The starting design was a 120-residue nanobody set against a recombinase family protein from Bacilli, possibly a single domain of it. All structures and binding outcomes described here were predicted by computation, and none was measured.

Target sequence: MIIAYARVSSTDQNVERQIEALKKHGAEKIFVEKKSGVSAIHREEFNHALSFVREGDFFMVEAIDRLGRNYGEVIQTVHTLKEKQVGLMVTSVPLLSEPIGDPL

Starting binder: EVQLVESGGGLVQPGGSLRLSCTTSTSISNIYNQGWYRQAPGKQRELVASIIDDGGITYADSMKGRFTISRDNARNTVFLEMNNLTTEDTAVYYCNALYNVSPGEFDNYWGQGTQVTVSS

The two are predicted to dock like this:
Amino acid sequence: MIIAYARVSSTDQNVERQIEALKKHGAEKIFVEKKSGVSAIHREEFNHALSFVREGDFFMVEAIDRLGRNYGEVIQTVHTLKEKQVGLMVTSVPLLSEPIGDPL
Amino acid sequence: EVQLVESGGGLVQPGGSLRLSCTTSTSISNIYNQGWYRQAPGKQRELVASIIDDGGITYADSMKGRFTISRDNARNTVFLEMNNLTTEDTAVYYCNALYNVSPGEFDNYWGQGTQVTVSS
């Protein structure tokens, strides 16, 4: 199953473009988080998406910076996905925009 | 479980018309958007037309004026009327529906696709 996470701003006029990009790459379930508010501070939808994915799933984001607020968080997310045997897809990076063999 | 069933595809001559239908197995009360996409051989799937819950409609620029999307909520059916078809419209046409299942959480469904072939 391909599960996607999107992070949008409250003024982001490209919300529909982000959703369309994820749909085109085969996203079946999409978690959307707005950048502002208490939910964004605690990353509620991000954590829901991470808890939802299971072995053999793919976790899809538009860009690597959606995986964490800093380099350490991004690395932690990648390790979590690897431990769960979940693949990573990054639609803004052509080599990572298709499901490829083993998860990271 | 949501199921999308397309019908109305087939073989037509250039300049011809077709009407595609997509029926959903569930109520559309929590739908975020629905529409039609197509995929020609060797190309990526692309938007043709979409309609959002409040009735707003978007067409891809190349289809504007030739294609019309409409919805019959009583029958849980979305239509695509395609006019003045050319060989470049040859593709598999997919129905799509995106459901808002809870705040911030959407389920995306595709139909199996229906072949449209414009014979040259």

Residues are numbered sequentially along each chain, without an antibody scheme. The binder's CDR3 lay along a target strand, with G104, F106 and N108 forming backbone hydrogen bonds to target V32, I30 and E28, while binder E105 and D107 formed salt bridges with target K29. On a neighbouring helix, target K23 met binder N33, Y37, N96 and W110. Each variant was built on the best design so far, the parent sequence, and only improvements were carried forward.

The first variant combined N96→E and G104→D, replacing the hydrogen-bond partners of target K23 and V32. With these changes, predicted binding was much poorer. No reliable pose emerged, so contacts could not explain the loss.

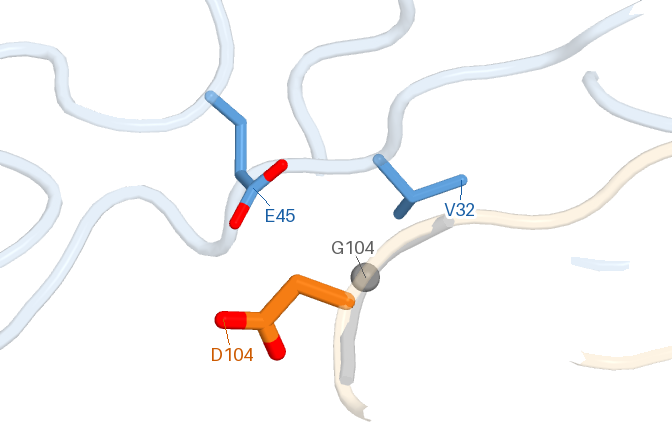
G104→D overlaid on the parent's pose near target V32 and E45, with the old side chain gray, the new one orange and target residues blue. These views use one predicted model apiece and draw its polar contacts as dashes; the text counts only contacts that most of the models share.

G104→L and N108→Q altered both ends of the paired strand, where G104 bonded to target V32 and N108 touched target K23, A27 and E28. Carrying both, the binder was expected to attach much less firmly. The hydrogen bonds survived and leucine added packing against target V32, K34 and E45, but glutamine lost packing against target E28. The longer side chains may have strained the pairing.

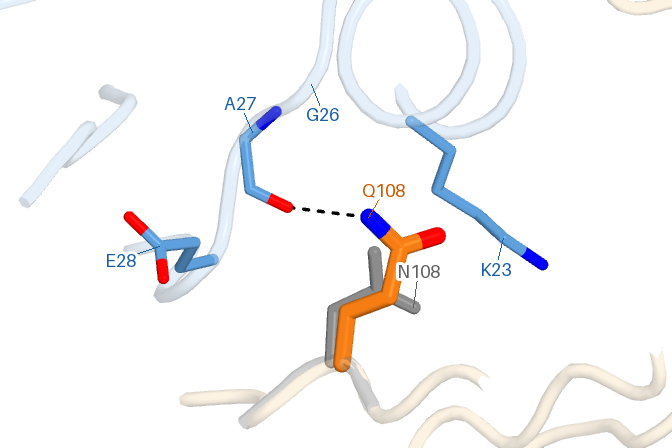
N108→Q beside target K23, G26, A27 and E28.

L98→Y and F106→I changed CDR3 side chains resting on target I19 and V32, respectively. Modelled binding afterwards was much weaker. The binder could not be placed with confidence, and neither change could be singled out.

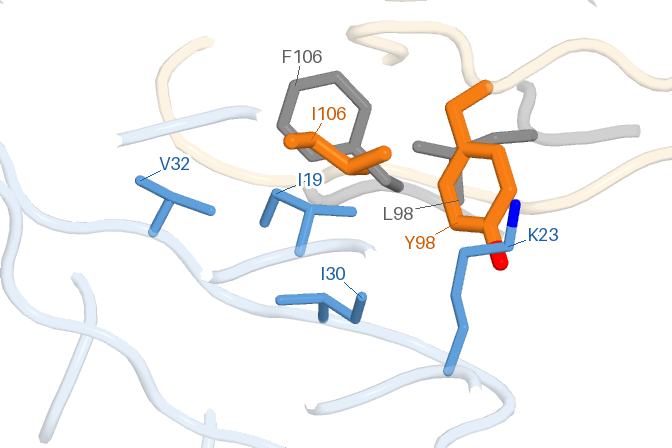
F106→I and L98→Y with target I19, K23, I30 and V32.

V101→I changed a residue that grazed target K29, and E105→T one that paired with that lysine and lay against target F31. With both made, binding was predicted to be poorer. Isoleucine found no lasting partner and threonine kept only the F31 contact, suggesting that the lost salt bridge mattered.

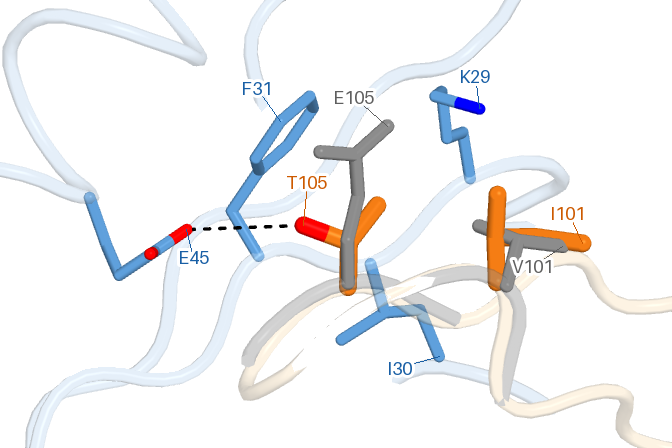
E105→T and V101→I with target K29, I30, F31 and E45.

N96→W replaced a partner of target K23, while P103→K replaced a proline that brushed target E45. This binder was expected to attach much less firmly. Its pose was unresolved, so crowding by tryptophan or a loosened loop remained conjecture.

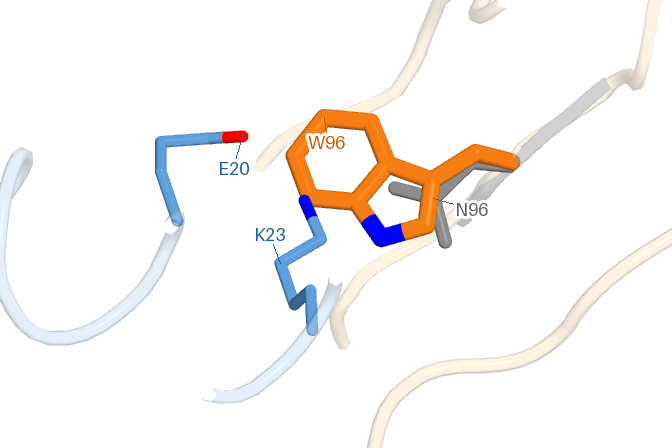
N96→W overlaid on the parent's pose near target E20 and K23.

N33→T, in CDR1, and N108→G changed two neighbours of target K23, the latter also touching target A27 and E28. Computed binding was much weaker. Threonine preserved its hydrogen bond, but glycine kept only the backbone bond to target E28, and binder E105 lost its salt bridge. Removing a side chain may have loosened the strand.

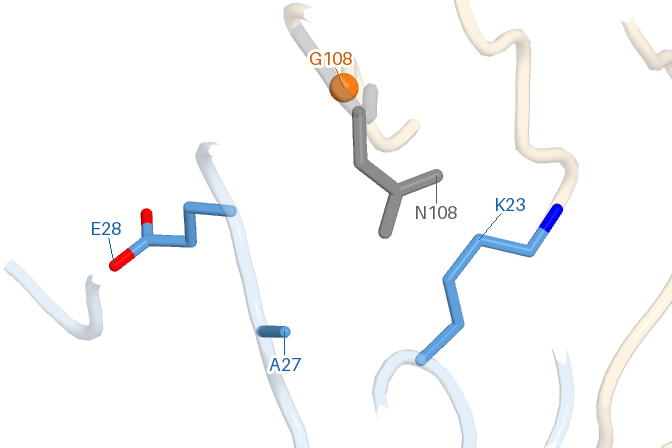
N108→G beside target K23, A27 and E28.

S102→R changed a CDR3 serine with no lasting contact, and F106→Y added a hydroxyl to the ring lying on target V32. With this pair, binding was predicted to be better, and the variant became the parent sequence. Tyrosine preserved the old contacts, while arginine reached target H48. That added reach plausibly helped, although the changes were not tested separately.

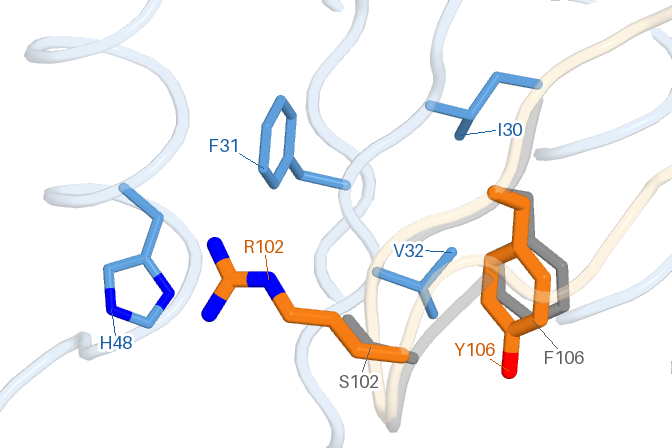
F106→Y and S102→R with target I30, F31, V32 and H48.

G104→M and N108→W enlarged the residues paired with target V32 and E28. Carrying them, the binder was expected to hold much less firmly. No dependable pose was found; perhaps the closely paired strand could not accommodate the bulk.

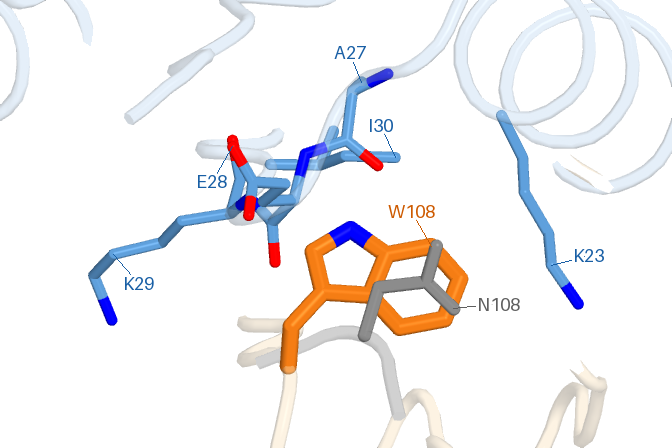
N108→W with target K23, A27, E28, K29 and I30.

R102→Y and D107→F put aromatic rings in place of the charged partners of target H48 and K29. Predicted binding was much weaker. Tyrosine made no steady contact, and phenylalanine lay against the lysine without a salt bridge. Packing apparently could not replace what the charged side chains had supplied.

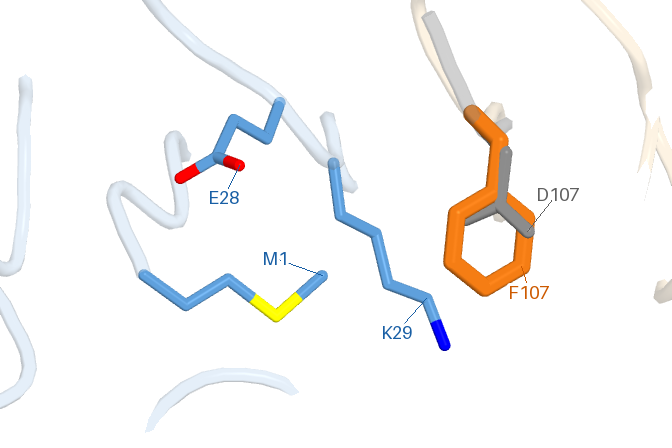
D107→F near target M1, E28 and K29.

I28→L changed a CDR1 residue with no persistent target contact. With this change, predicted binding was better, and it entered the parent sequence. Leucine also stayed clear of the target, leaving the gain unexplained by contacts.

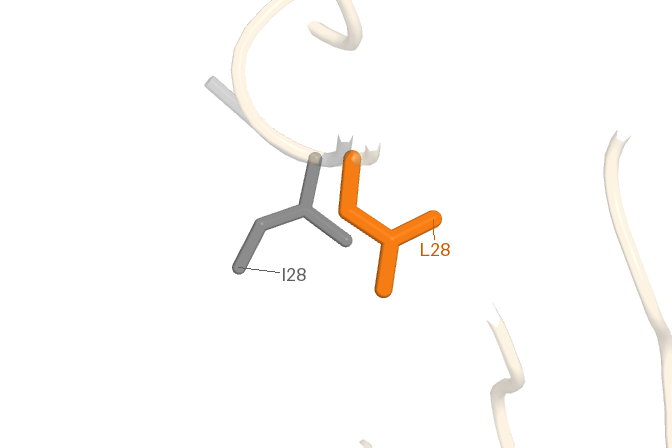
I28→L, with no target residue close enough to be drawn.

N96→M and G104→N replaced an asparagine that bonded to and leaned on target K23, and the glycine opposite target V32. The resulting binder was expected to attach much less firmly. It had no well-defined pose, and either change could have been responsible.

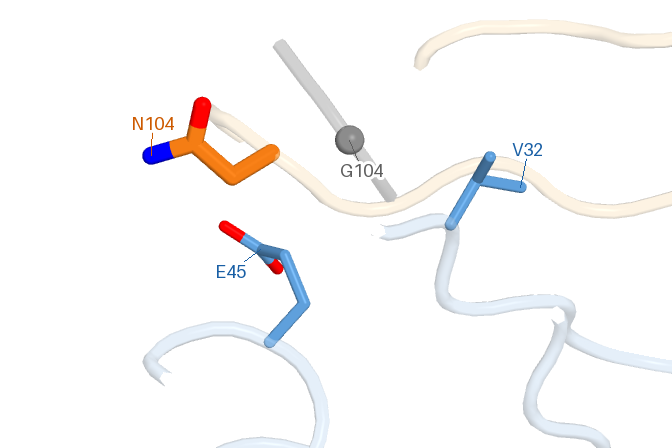
G104→N overlaid on the parent's pose near target V32 and E45.

N33→L replaced a hydrogen-bond partner of target K23, and N100→T a CDR3 residue without steady contacts. Modelled binding was stronger, and both joined the parent sequence. Threonine remained unengaged, but leucine settled against target E16, as did binder L47. Binder Y37 shifted a hydrogen bond from target E20 to E16, which binder Y32 released. Repacking along the helix, where glutamate offers a nonpolar stem as well as a charge, seemed the likeliest explanation.

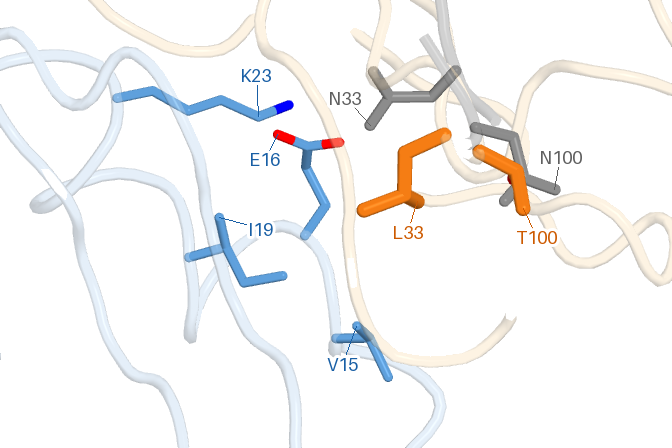
N33→L and N100→T with target V15, E16, I19 and K23.

R102→D changed an arginine that by now formed a salt bridge with target E45 and a hydrogen bond with target H48, while D107→Y changed a partner of target K29. With both made, binding was predicted to be much poorer. Aspartate lost the arginine's contacts, tyrosine merely rested on the lysine, and binder E105 came close to the like-charged target E45. Two broken salt bridges and added repulsion probably contributed.

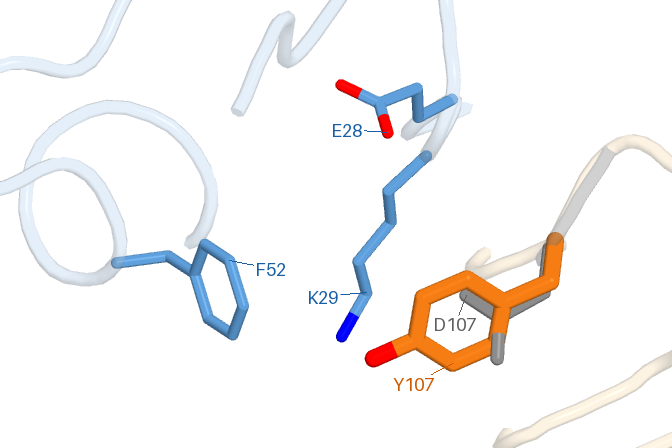
D107→Y near target E28, K29 and F52.

G104→P alone replaced the glycine bonded to the backbone of target V32. Carrying proline, the binder was expected to attach much less firmly. No reliable pose remained. Proline lacks an amide hydrogen and restricts the backbone, either of which could have disrupted strand pairing.

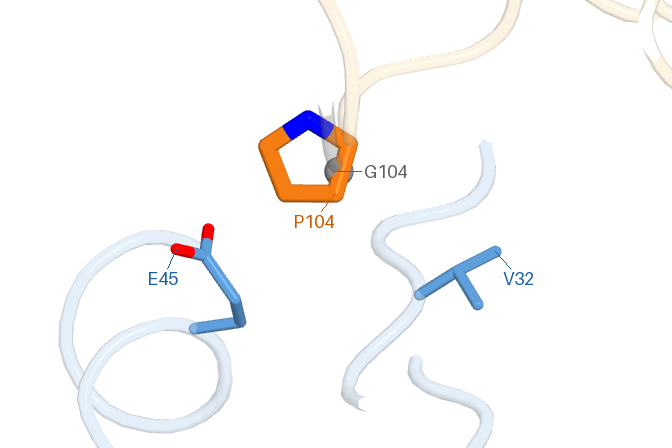
G104→P with target V32 and E45.

Y32→I changed a CDR1 tyrosine that now only skimmed target V15. Computed binding afterwards was weaker. Isoleucine had no lasting contact, and although binder L98 and N108 gained packing, binder L47, I52 and D61 lost links to target E20, V15 and R17, respectively. The tyrosine may have helped seat the binder indirectly.

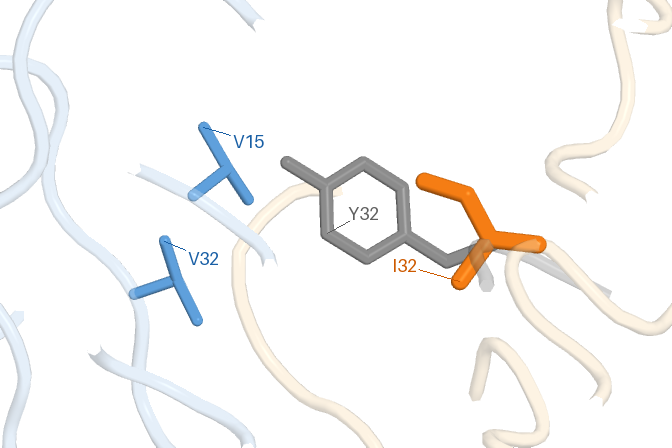
Y32→I with target V15 and V32.

L33→F and L98→F enlarged one leucine lying on target E16 and another touching target K23 and I30. With these changes, predicted binding was much poorer. Binder F98 added contact with target I19, but F33 moved to target K23, and framework residues Y37 and L47 lost contacts with the helix. The two rings may have wedged it away from the framework.

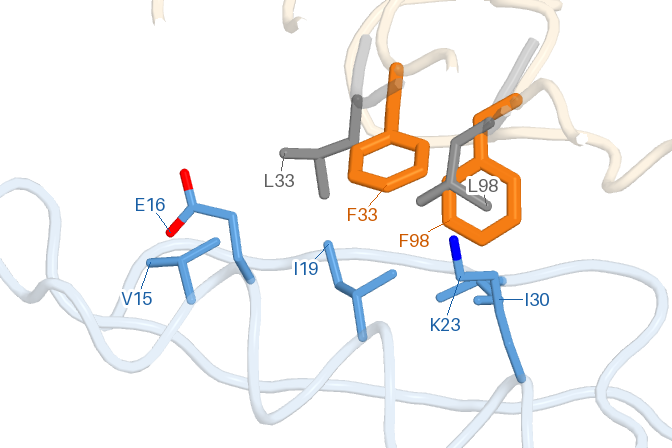
L98→F and L33→F with target V15, E16, I19, K23 and I30.

D107→Y was then made alone, replacing the aspartate paired with target K29. This binder was expected to attach less firmly. Tyrosine touched target M1 and hydrogen-bonded to K29, but the salt bridge was gone, along with some CDR2 contacts to the helix. Charge pairing seemed the better fit here, and the larger loss when R102→D accompanied this change implied a separate cost at position 102.

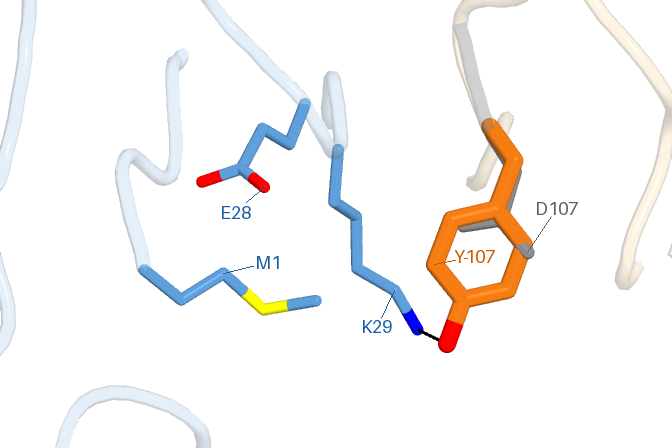
D107→Y beside target M1, E28 and K29.

The best design overall carried I28→L, N33→L, N100→T, S102→R and F106→Y. It was predicted to bind far better than the starting design, with a confidently modelled interface.

Final binder: EVQLVESGGGLVQPGGSLRLSCTTSTSLSNIYLQGWYRQAPGKQRELVASIIDDGGITYADSMKGRFTISRDNARNTVFLEMNNLTTEDTAVYYCNALYTVRPGEYDNYWGQGTQVTVSS

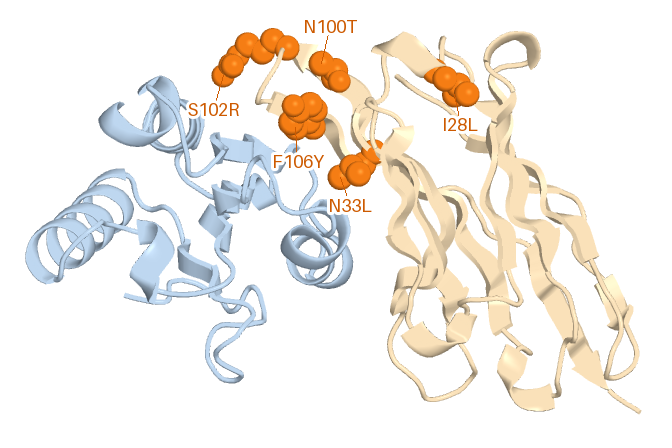
The whole final complex, with the target pale blue, the binder pale orange and side chains that differ from the start as orange spheres.

The predictions favored a binder that paired its CDR3 backbone with target E28, I30 and V32, using glycine at 104, an aromatic ring at 106 and asparagine at 108. Around that strand they favored complementary charges: acids at 105 and 107 for target K29, and arginine at 102 for target E45 and H48. Against the helix they favored leucines at 33 and 98 and asparagine at 96, supported by binder Y37, L47, W110 and CDR2, with L28 and Y32 apparently helping indirectly. Many of these preferences rested on paired changes and were correspondingly tentative. The changes to avoid were replacing G104, removing or reversing the paired charges, and introducing large rings at 33, 96, 98 or 108, even where they added contacts.